Minibinder design against a Streptomyces polymorphic toxin type 27 domain-containing protein

An arginine projects from a helix in the binding site of this Streptomyces polymorphic toxin type 27 domain-containing protein, meeting both aromatic and acidic side chains of a 68-residue, three-helix minibinder. All structures and binding effects described here are computed rather than measured.

Target sequence: MLAGDTPVLVHNSGGCPTDVALGTRKHGLRDFADGKGYTHYLDSDIWEAQVRAAAHNPNVRLHVRLDGFSGSNPSEQFASAYKNGSGGNWFATEREMYHVGKAVRVGDRSWDSITFYRGGAEVKVPMPGFLSGG

Starting binder: LIELILEIIKAGKANLKEAYIQLAQNADSLIELAKKSGDEKLAKKIKKILKSYFDKVDDKFDDEYENN

The two are predicted to dock like this:
């Protein structure tokens, strides 16, 4: 037993994900992730736990595909999904954005560490003011 | 393998975030390792233990870092 520390898992094959892609199944997340070599959780029974962990772990590069999100612009698309995902009635992708936004809000992940995409191209998304801790 | 997972869960009572992240990020690798060794029953048991753990602690994880 490690006093004050959790035991460290030893990776023998496959390893931990280094790049995780989040987004909507119906708007091409699988093909996007497969083409980039990023991990996706579309087929996972424990997807929420995996997404929660990836969001709160700054050693994982996070790739968020906004295609298909409701909203007039990328910042609004994220903000709307985060708000809905924080409530009691959400789609899976909205819950993903809740966990991403929460990780930023509590200081586990910097906003600038998140890469956002629309149509396969990176897009700059201003950090919504409600996530600012400074 | 099961013993290691249970040890991490036990140690995680003192540091929930570290245990949660380690288990979630290694979940696919642990399950696949069991499958590649030909032990499908072990792979299913690992999945059940992990899902039960996450289901049990999800709310505590979220509450510990913000009010709901």
């Amino acid at each position: 037993m490690l006093a004050g520390d959790t035991p460290v898992l030893v990776h023998n094959s496959g390893g931990c994900p280094t790049d995780v892609a989040l987004g909507t199944r119906k708007h091409g997340l699988r093909d996007f992730a497969d083409g980039k070599g990023y991990t996706h959780y579309l087929d996972s029974d424990i997807w929420e736990a995996q997404v929660r962990a990836a969001a709160h772990n700054p050693n994982v590069r996070l790739h968020v595909r906004l295609d298909g999100f409701s909203g007039s612009n990328p910042s609004e698309q994220f903000a709307s999904a985060y708000k809905n995902g924080s409530g009691g009635n959400w789609f899976a992708t909205e819950r993903e954005m809740y966990h991403v936004g929460k990780a930023v809000r509590v200081g586990d992940r910097s906003w600038d560490s998140i890469t956002f995409y629309r149509g396969g191209a990176e897009v700059k998304v201003p950090m919504p003011g409600f996530l600012s801790g400074g | 393998l099961i013993e290691l997972i249970l040890e991490i869960i036990k140690a995680g009572k003192a540091n929930l975030k570290e245990a949660y992240i380690q288990l979630a990020q290694n979940a696919d690798s642990l399950i696949e390792l069991a499958k590649k060794s030909g032990d499908e029953k072990l792979a299913k048991k690992i999945k059940k233990i992990l899902k039960s753990y996450f289901d049990k602690v999800d709310d505590k994880f979220d509450d510990e870092y913000e009010n709901n």

The arginine is target Arg52, and the binder's second and third helices make most of the contacts around it. Residues belong to the binder unless marked as the target's. Each candidate is built on and compared with the reference, the best design so far, which is initially the starting binder.

1. Probably, p.Glu7Arg, p.Lys17Arg and p.Ile21Val together leave the binder with far lower predicted affinity. In the reference, Ile21 rests against target Ala53, His56 and Asn57, Lys17 pairs with target Asp108, and Glu7 has no lasting partner. The candidate cannot be placed reliably on the target. The shorter valine may underfill its site, but its effect is not separable from those of the arginines.

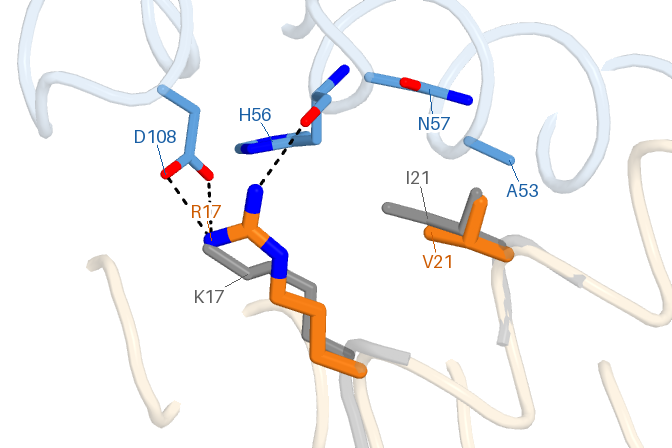
Replacements p.Ile21Val and p.Lys17Arg, with old side chains in gray, new ones in orange, and target Ala53, His56, Asn57 and Asp108 in blue. Here and below, any dashes link polar atoms that lie close in one sampled model; the discussion ignores those that don't recur across predictions.

2. The combination of p.Ile21Ser, p.Asp58Tyr and p.Phe61Thr is likely a large setback for modelled binding. No dependable complex emerges. In the reference, Asp58 forms a salt bridge with target Arg52, and Phe61 lies against target Arg52 and His56. Removing that charge while making positions 21 and 61 small and polar plausibly strips too much from the interface.

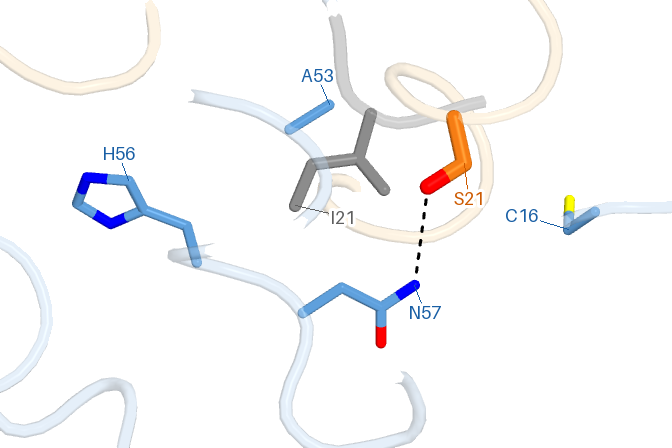
Replacement p.Ile21Ser beside target Cys16, Ala53, His56 and Asn57.

3. Here is what p.Glu18Asp and p.Ile21Lys do to this binder: they sharply lower predicted affinity. Glu18 has no consistent target contact to lose, so suspicion falls on the lysine, which would put a charge where isoleucine covers target Ala53. This remains an inference, since the candidate's position on the target is uncertain.

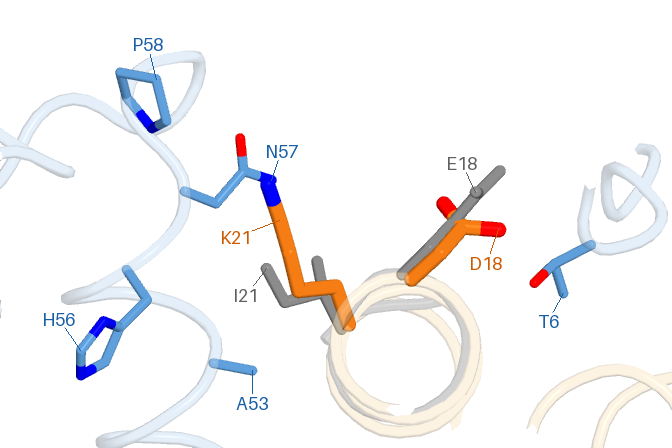
Replacements p.Ile21Lys and p.Glu18Asp, overlaid on the reference pose, with target Thr6, Ala53, His56 and Asn57.

4. For p.Tyr65Pro with p.Glu66Lys, the prediction is that binding roughly holds. Proline gives up the tyrosine's contact with target Val106, and position 66 goes from lying against target Lys102 to grazing target Ser86 and Gly87. This end of the third helix appears tolerant, even of a helix breaker and a charge reversal. The reference stays.

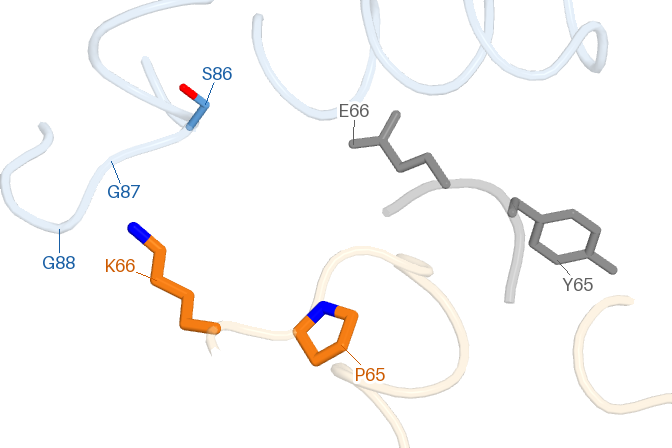
Replacements p.Glu66Lys and p.Tyr65Pro near target Ser86, Gly87 and Gly88, with the old binder overlaid on the new pose.

5. The sequence containing p.Ser29Ala and p.Phe61Leu is predicted to bind far more loosely. In the reference, Ser29 only brushes target Ser13 and Gly15, whereas the Phe61 ring covers target Arg52 and His56. Leucine lacks that flat face, which may matter in this background, but there is no trustworthy pose to show which replacement is responsible.

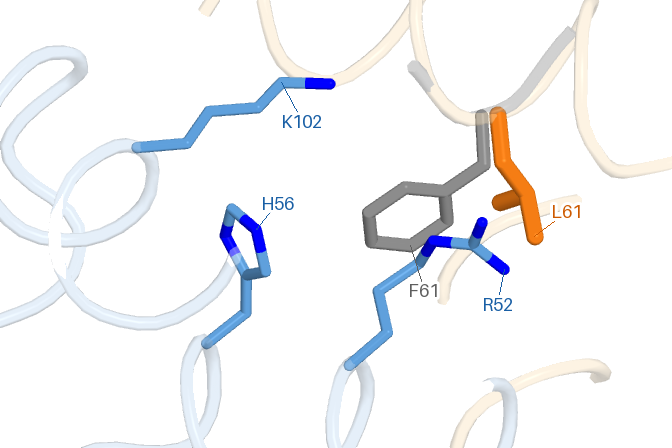
Replacement p.Phe61Leu with target Arg52, His56 and Lys102.

6. Once p.Lys17Tyr, p.Phe54Met and p.Asp58Gln are made, the modelled interaction is severely undermined. They remove the charges that pair with target Asp108 and Arg52, along with the ring resting on target Ala49. The candidate has no convincing placement, and the loss cannot be assigned to any one change.

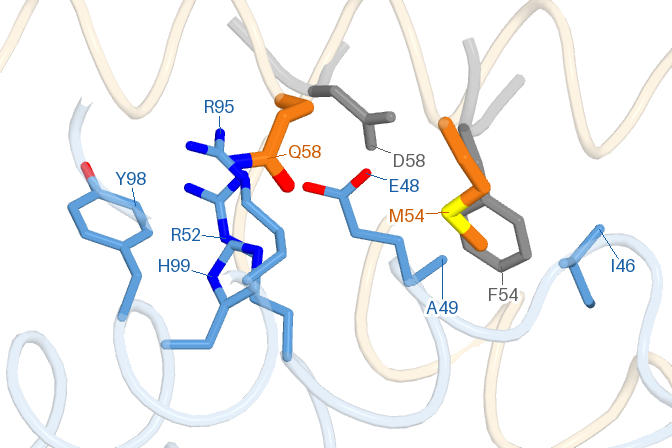
Replacements p.Asp58Gln and p.Phe54Met among target Ile46, Ala49, Arg52 and Arg95.

7. Probably, p.Gln25Met with p.Asp58Gly leaves the binder holding the target more tightly in the modelled complex. Position 25 trades a hydrogen bond to target Asn57 for packing against target Pro17, Ala53 and Ala54, a nonpolar patch suited to flexible methionine. Gly58 loses the salt bridge and hardly reaches target Arg52. Methionine is the more plausible source of the gain, although it is not tested alone. This candidate becomes the reference.

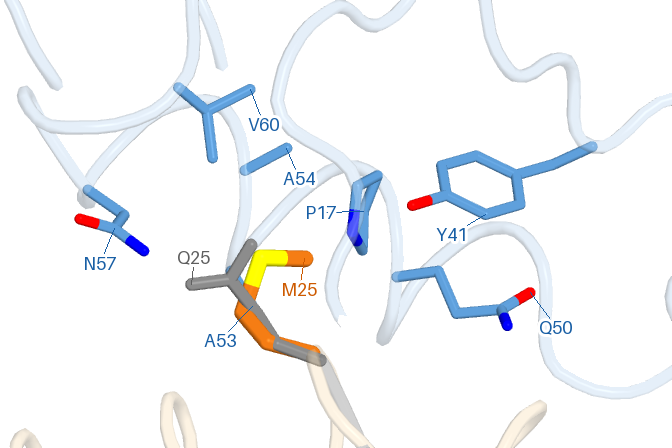
Replacement p.Gln25Met with target Pro17, Ala53, Ala54 and Asn57.

8. The pairing of p.Glu7Met and p.Ile21Tyr is likely a major setback for predicted affinity. Met7 settles against target Pro7, which glutamate only skims. Tyr21 keeps target Ala53 and His56, loses target Asn57 and hydrogen-bonds to the backbone of target His56, while Met25 gains target Q50's side as a further contact. These contacts do not explain so large a drop, though the ring may be too bulky for the isoleucine's site.

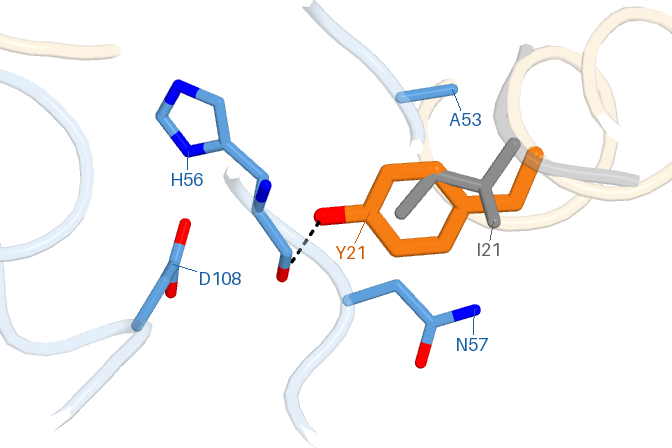
Replacement p.Ile21Tyr beside target Ala53, His56, Asn57 and Asp108.

9. Here is what p.Ser29His and p.Phe61Thr do: they lower computed affinity. His29 lies against target Gly15, as serine does in the reference, but Thr61 only grazes target Arg52 and Lys102 and loses target His56. Elsewhere, Gln22 and Leu30 come away from target Leu9. Reduced packing in either region could account for the result.

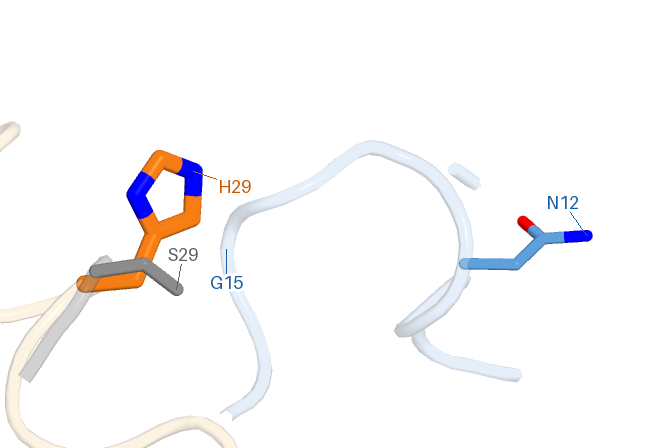
Replacement p.Ser29His with target Asn12 and Gly15.

10. For p.Ser29Ala, p.Ile49Leu and p.Glu66Asp, the expected consequence is that binding stays about level. Ala29 still meets target Gly15, and position 49 has no regular partner in either form. Asp66 loses the packing against target Lys102 but keeps the salt bridge to target Arg105. These conservative changes seem to disturb little, and none is carried forward.

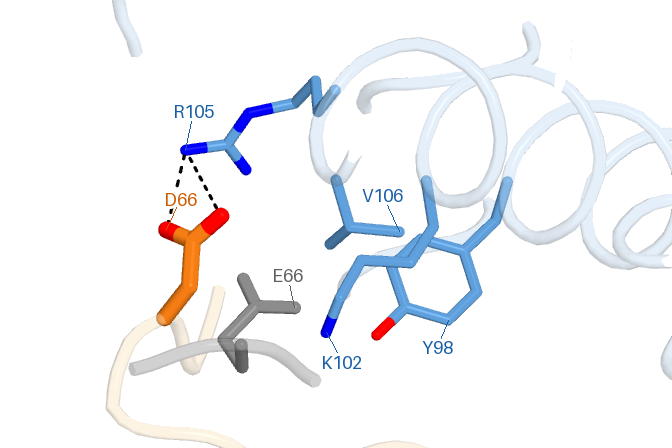
Replacement p.Glu66Asp near target Tyr98, Lys102, Arg105 and Val106.

11. The sequence containing p.Tyr20Arg and p.Asn26Phe is expected to bind much more loosely. In the reference, Tyr20 lies across target Ala49, Arg52 and Ala53 and hydrogen-bonds to that arginine, while Asn26 contacts target Leu9. Arg20 would replace a ring with a positive charge beside target Arg52. Repulsion is a reasonable guess, but the candidate has no reliable pose and the bulkier Phe26 may contribute.

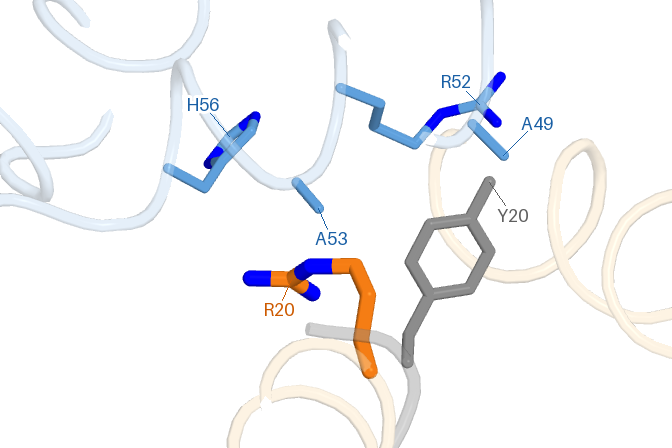
Replacement p.Tyr20Arg, overlaid on the reference pose, with target Ala49, Arg52, Ala53 and His56.

12. Once p.Asp28Tyr and p.Glu66Pro are made, the predicted interaction is weakened. Position 28 exchanges its hydrogen bond to target Gln50 for packing and a hydrogen bond at target Ser44. Pro66 cannot form the salt bridge to target Arg105 and only brushes it and target Lys102, while Leu30 loses target Leu9. The tyrosine's new contacts apparently do not cover these losses.

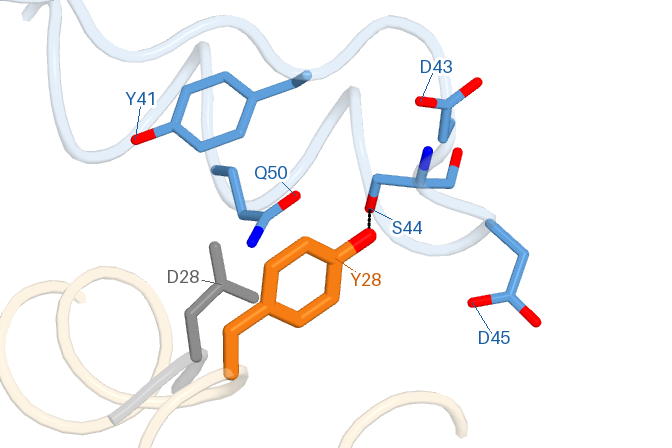
Replacement p.Asp28Tyr among target Tyr41, Ser44, Asp45 and Gln50.

13. Probably, p.Ala11Asn, p.Leu30Gln and p.Tyr65Trp leave the binder with weaker computed binding. Trp65 keeps target Val106 and adds target His56. Asn11 loses the alanine's packing against target Thr6 and only skims target Asp5 and Pro7. Gln30 still touches target Leu9, but Gln22 no longer does. Making two nonpolar positions polar may cost more than the larger ring offers.

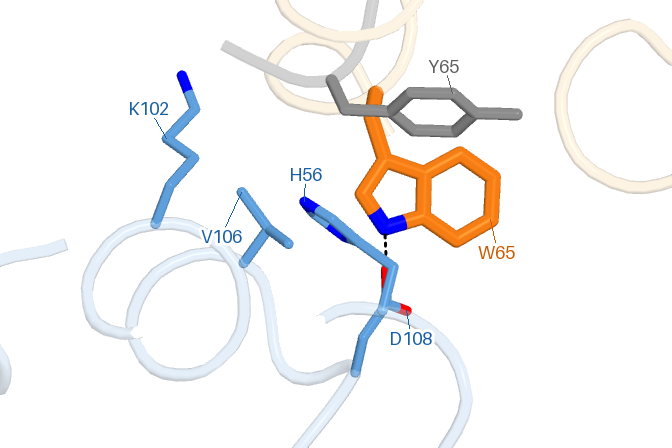
Replacement p.Tyr65Trp with target His56, Lys102, Val106 and Asp108.

14. The combination of p.Lys47His and p.Asn68Gln is likely an improvement in predicted binding. His47 forms a hydrogen bond to target Asp45 in place of the lysine's salt bridge, and terminal position 68 has no persistent contact before or after. Histidine has less flexibility to lose on binding, but the contacts alone do not explain the gain. Both replacements enter the reference.

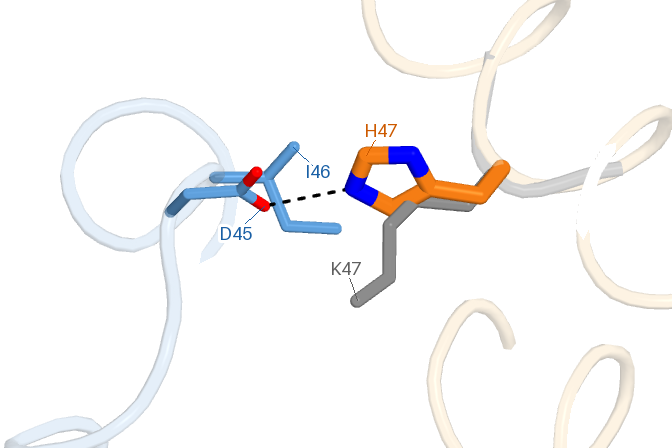
Replacement p.Lys47His beside target Asp45 and Ile46.

15. Here is what p.Asp59Lys and p.Glu66Asp do: they keep modelled affinity about the same. Position 59 has no stable target contact either way. Glu66 also has none in this reference, whereas Asp66 forms salt bridges with target Lys102 and Arg105. Such pairs may earn little if they are exposed to water. The reference stays.

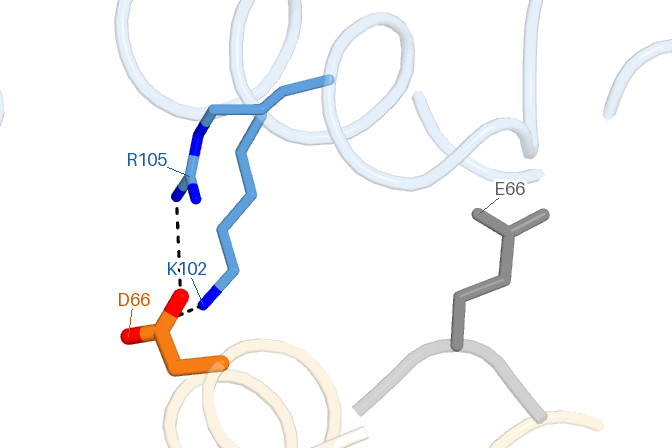
Replacement p.Glu66Asp near target Lys102 and Arg105, with the old binder overlaid on the new pose.

16. For p.Lys17Ala, p.Ala19Gly and p.Phe61Leu, the prediction is that binding improves. Ala17 drops the salt bridge to target Asp108, position 19 remains without a partner, and Leu61 leaves target His56 and only grazes target Arg52. Meanwhile, Tyr65 reaches target His56, and Asp62 packs against target Arg52 and swaps a backbone hydrogen bond with target Lys102 for a salt bridge. Leu4 and Gln22 lose contacts with target Leu9 and Pro7, respectively. Neighbours taking over from the Phe61 ring may explain why leucine fares differently here than in candidate 5. All three replacements enter the reference.

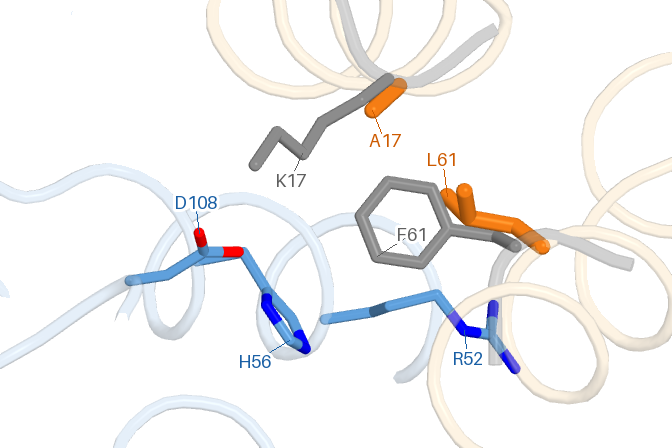
Replacements p.Phe61Leu and p.Lys17Ala with target Arg52, His56 and Asp108.

17. The sequence containing p.Glu7Ser, p.Glu18Asp and p.Gln68Glu is computed to bind more loosely. Ser7 loses a faint contact with target Asp5, and position 18 stays unengaged. Gln68 rests on target Val106 in this reference, but Glu68 hardly reaches it, perhaps because a charge suits that nonpolar surface poorly. Leu4 and Leu30 gain packing against target Leu9, so the contacts give only a partial explanation.

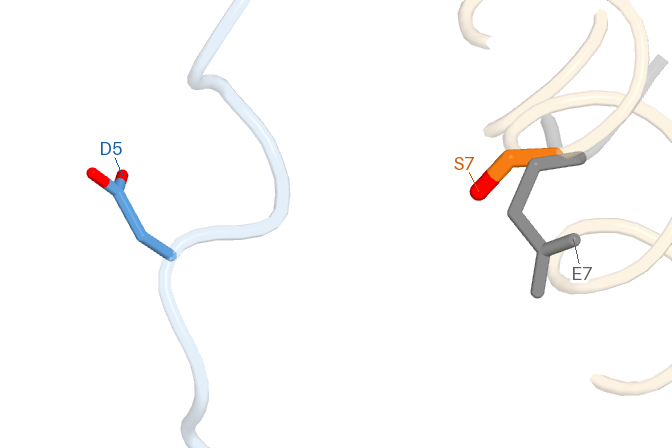
Replacement p.Glu7Ser beside target Asp5.

18. Once p.Glu18Gly and p.Phe54Tyr are made, the modelled interaction is greatly weakened. Tyr54 meets target Ile46 and Ala49 as phenylalanine does, and position 18 still has no partner. Asp62 loses its packing against target Arg52, while Tyr20 gains target Ala53 and Ser29 hydrogen-bonds to the backbone of target Gly15. These shifts hardly explain the size of the loss. The added hydroxyl may fit poorly, or adjacent glycines at 18 and 19 may loosen the second helix.

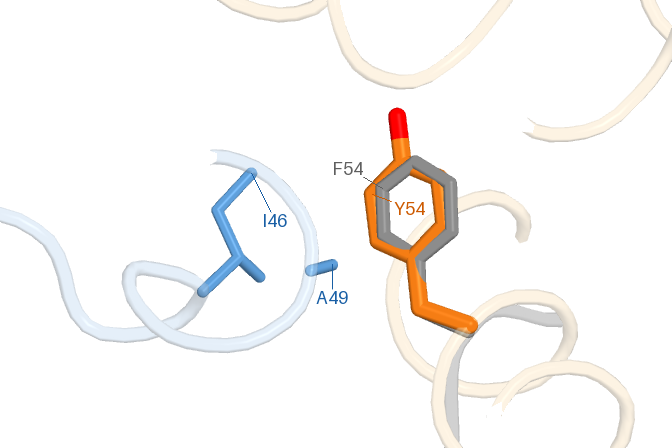
Replacement p.Phe54Tyr with target Ile46 and Ala49.

The best design overall is candidate 16, which has a confidently modelled interface and is predicted to bind far better than the starting binder. It carries p.Lys17Ala, p.Ala19Gly, p.Gln25Met, p.Lys47His, p.Asp58Gly, p.Phe61Leu and p.Asn68Gln.

Final binder: LIELILEIIKAGKANLAEGYIQLAMNADSLIELAKKSGDEKLAKKIHKILKSYFDKVGDKLDDEYENQ

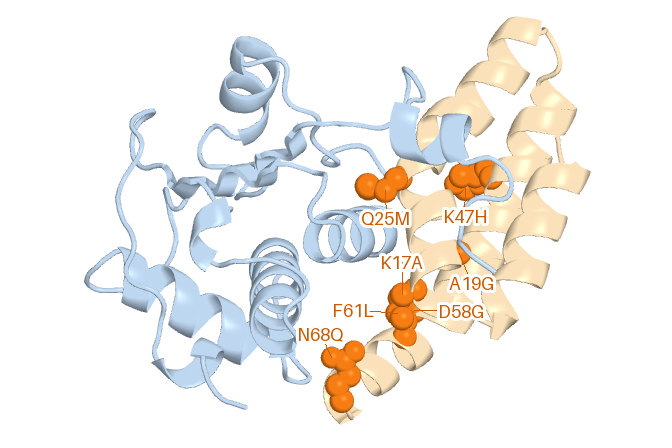
The final complex, with the target in pale blue, the binder in pale orange and side chains that differ from the start as orange spheres.

The predictions favor a binder that covers the target helix from Ala49 to His56 with closely fitting, largely nonpolar side chains. That means tyrosine at 20 against target Arg52, isoleucine at 21 over target Ala53 and His56, methionine at 25 against target Pro17, Ala53 and Ala54, and phenylalanine at 54 on target Ile46 and Ala49. Around this core, the favored design has an acid at 62 that pairs with target Arg52, Arg95 and Lys102, and hydrogen-bonding side chains at 28 and 47 for target Gln50 and Asp45.

The predictions argue against smaller, charged or aromatic residues at 21, a positive charge at 20, and methionine or tyrosine at 54, although each is tested only alongside other replacements. At 61, threonine appears only in weaker candidates, and leucine seems acceptable only in some backgrounds. Salt bridges from 17 and 58 can be given up, and adding them at 66 brings no evident gain, so the predictions favor preserving the fit of the core over collecting more charge pairs.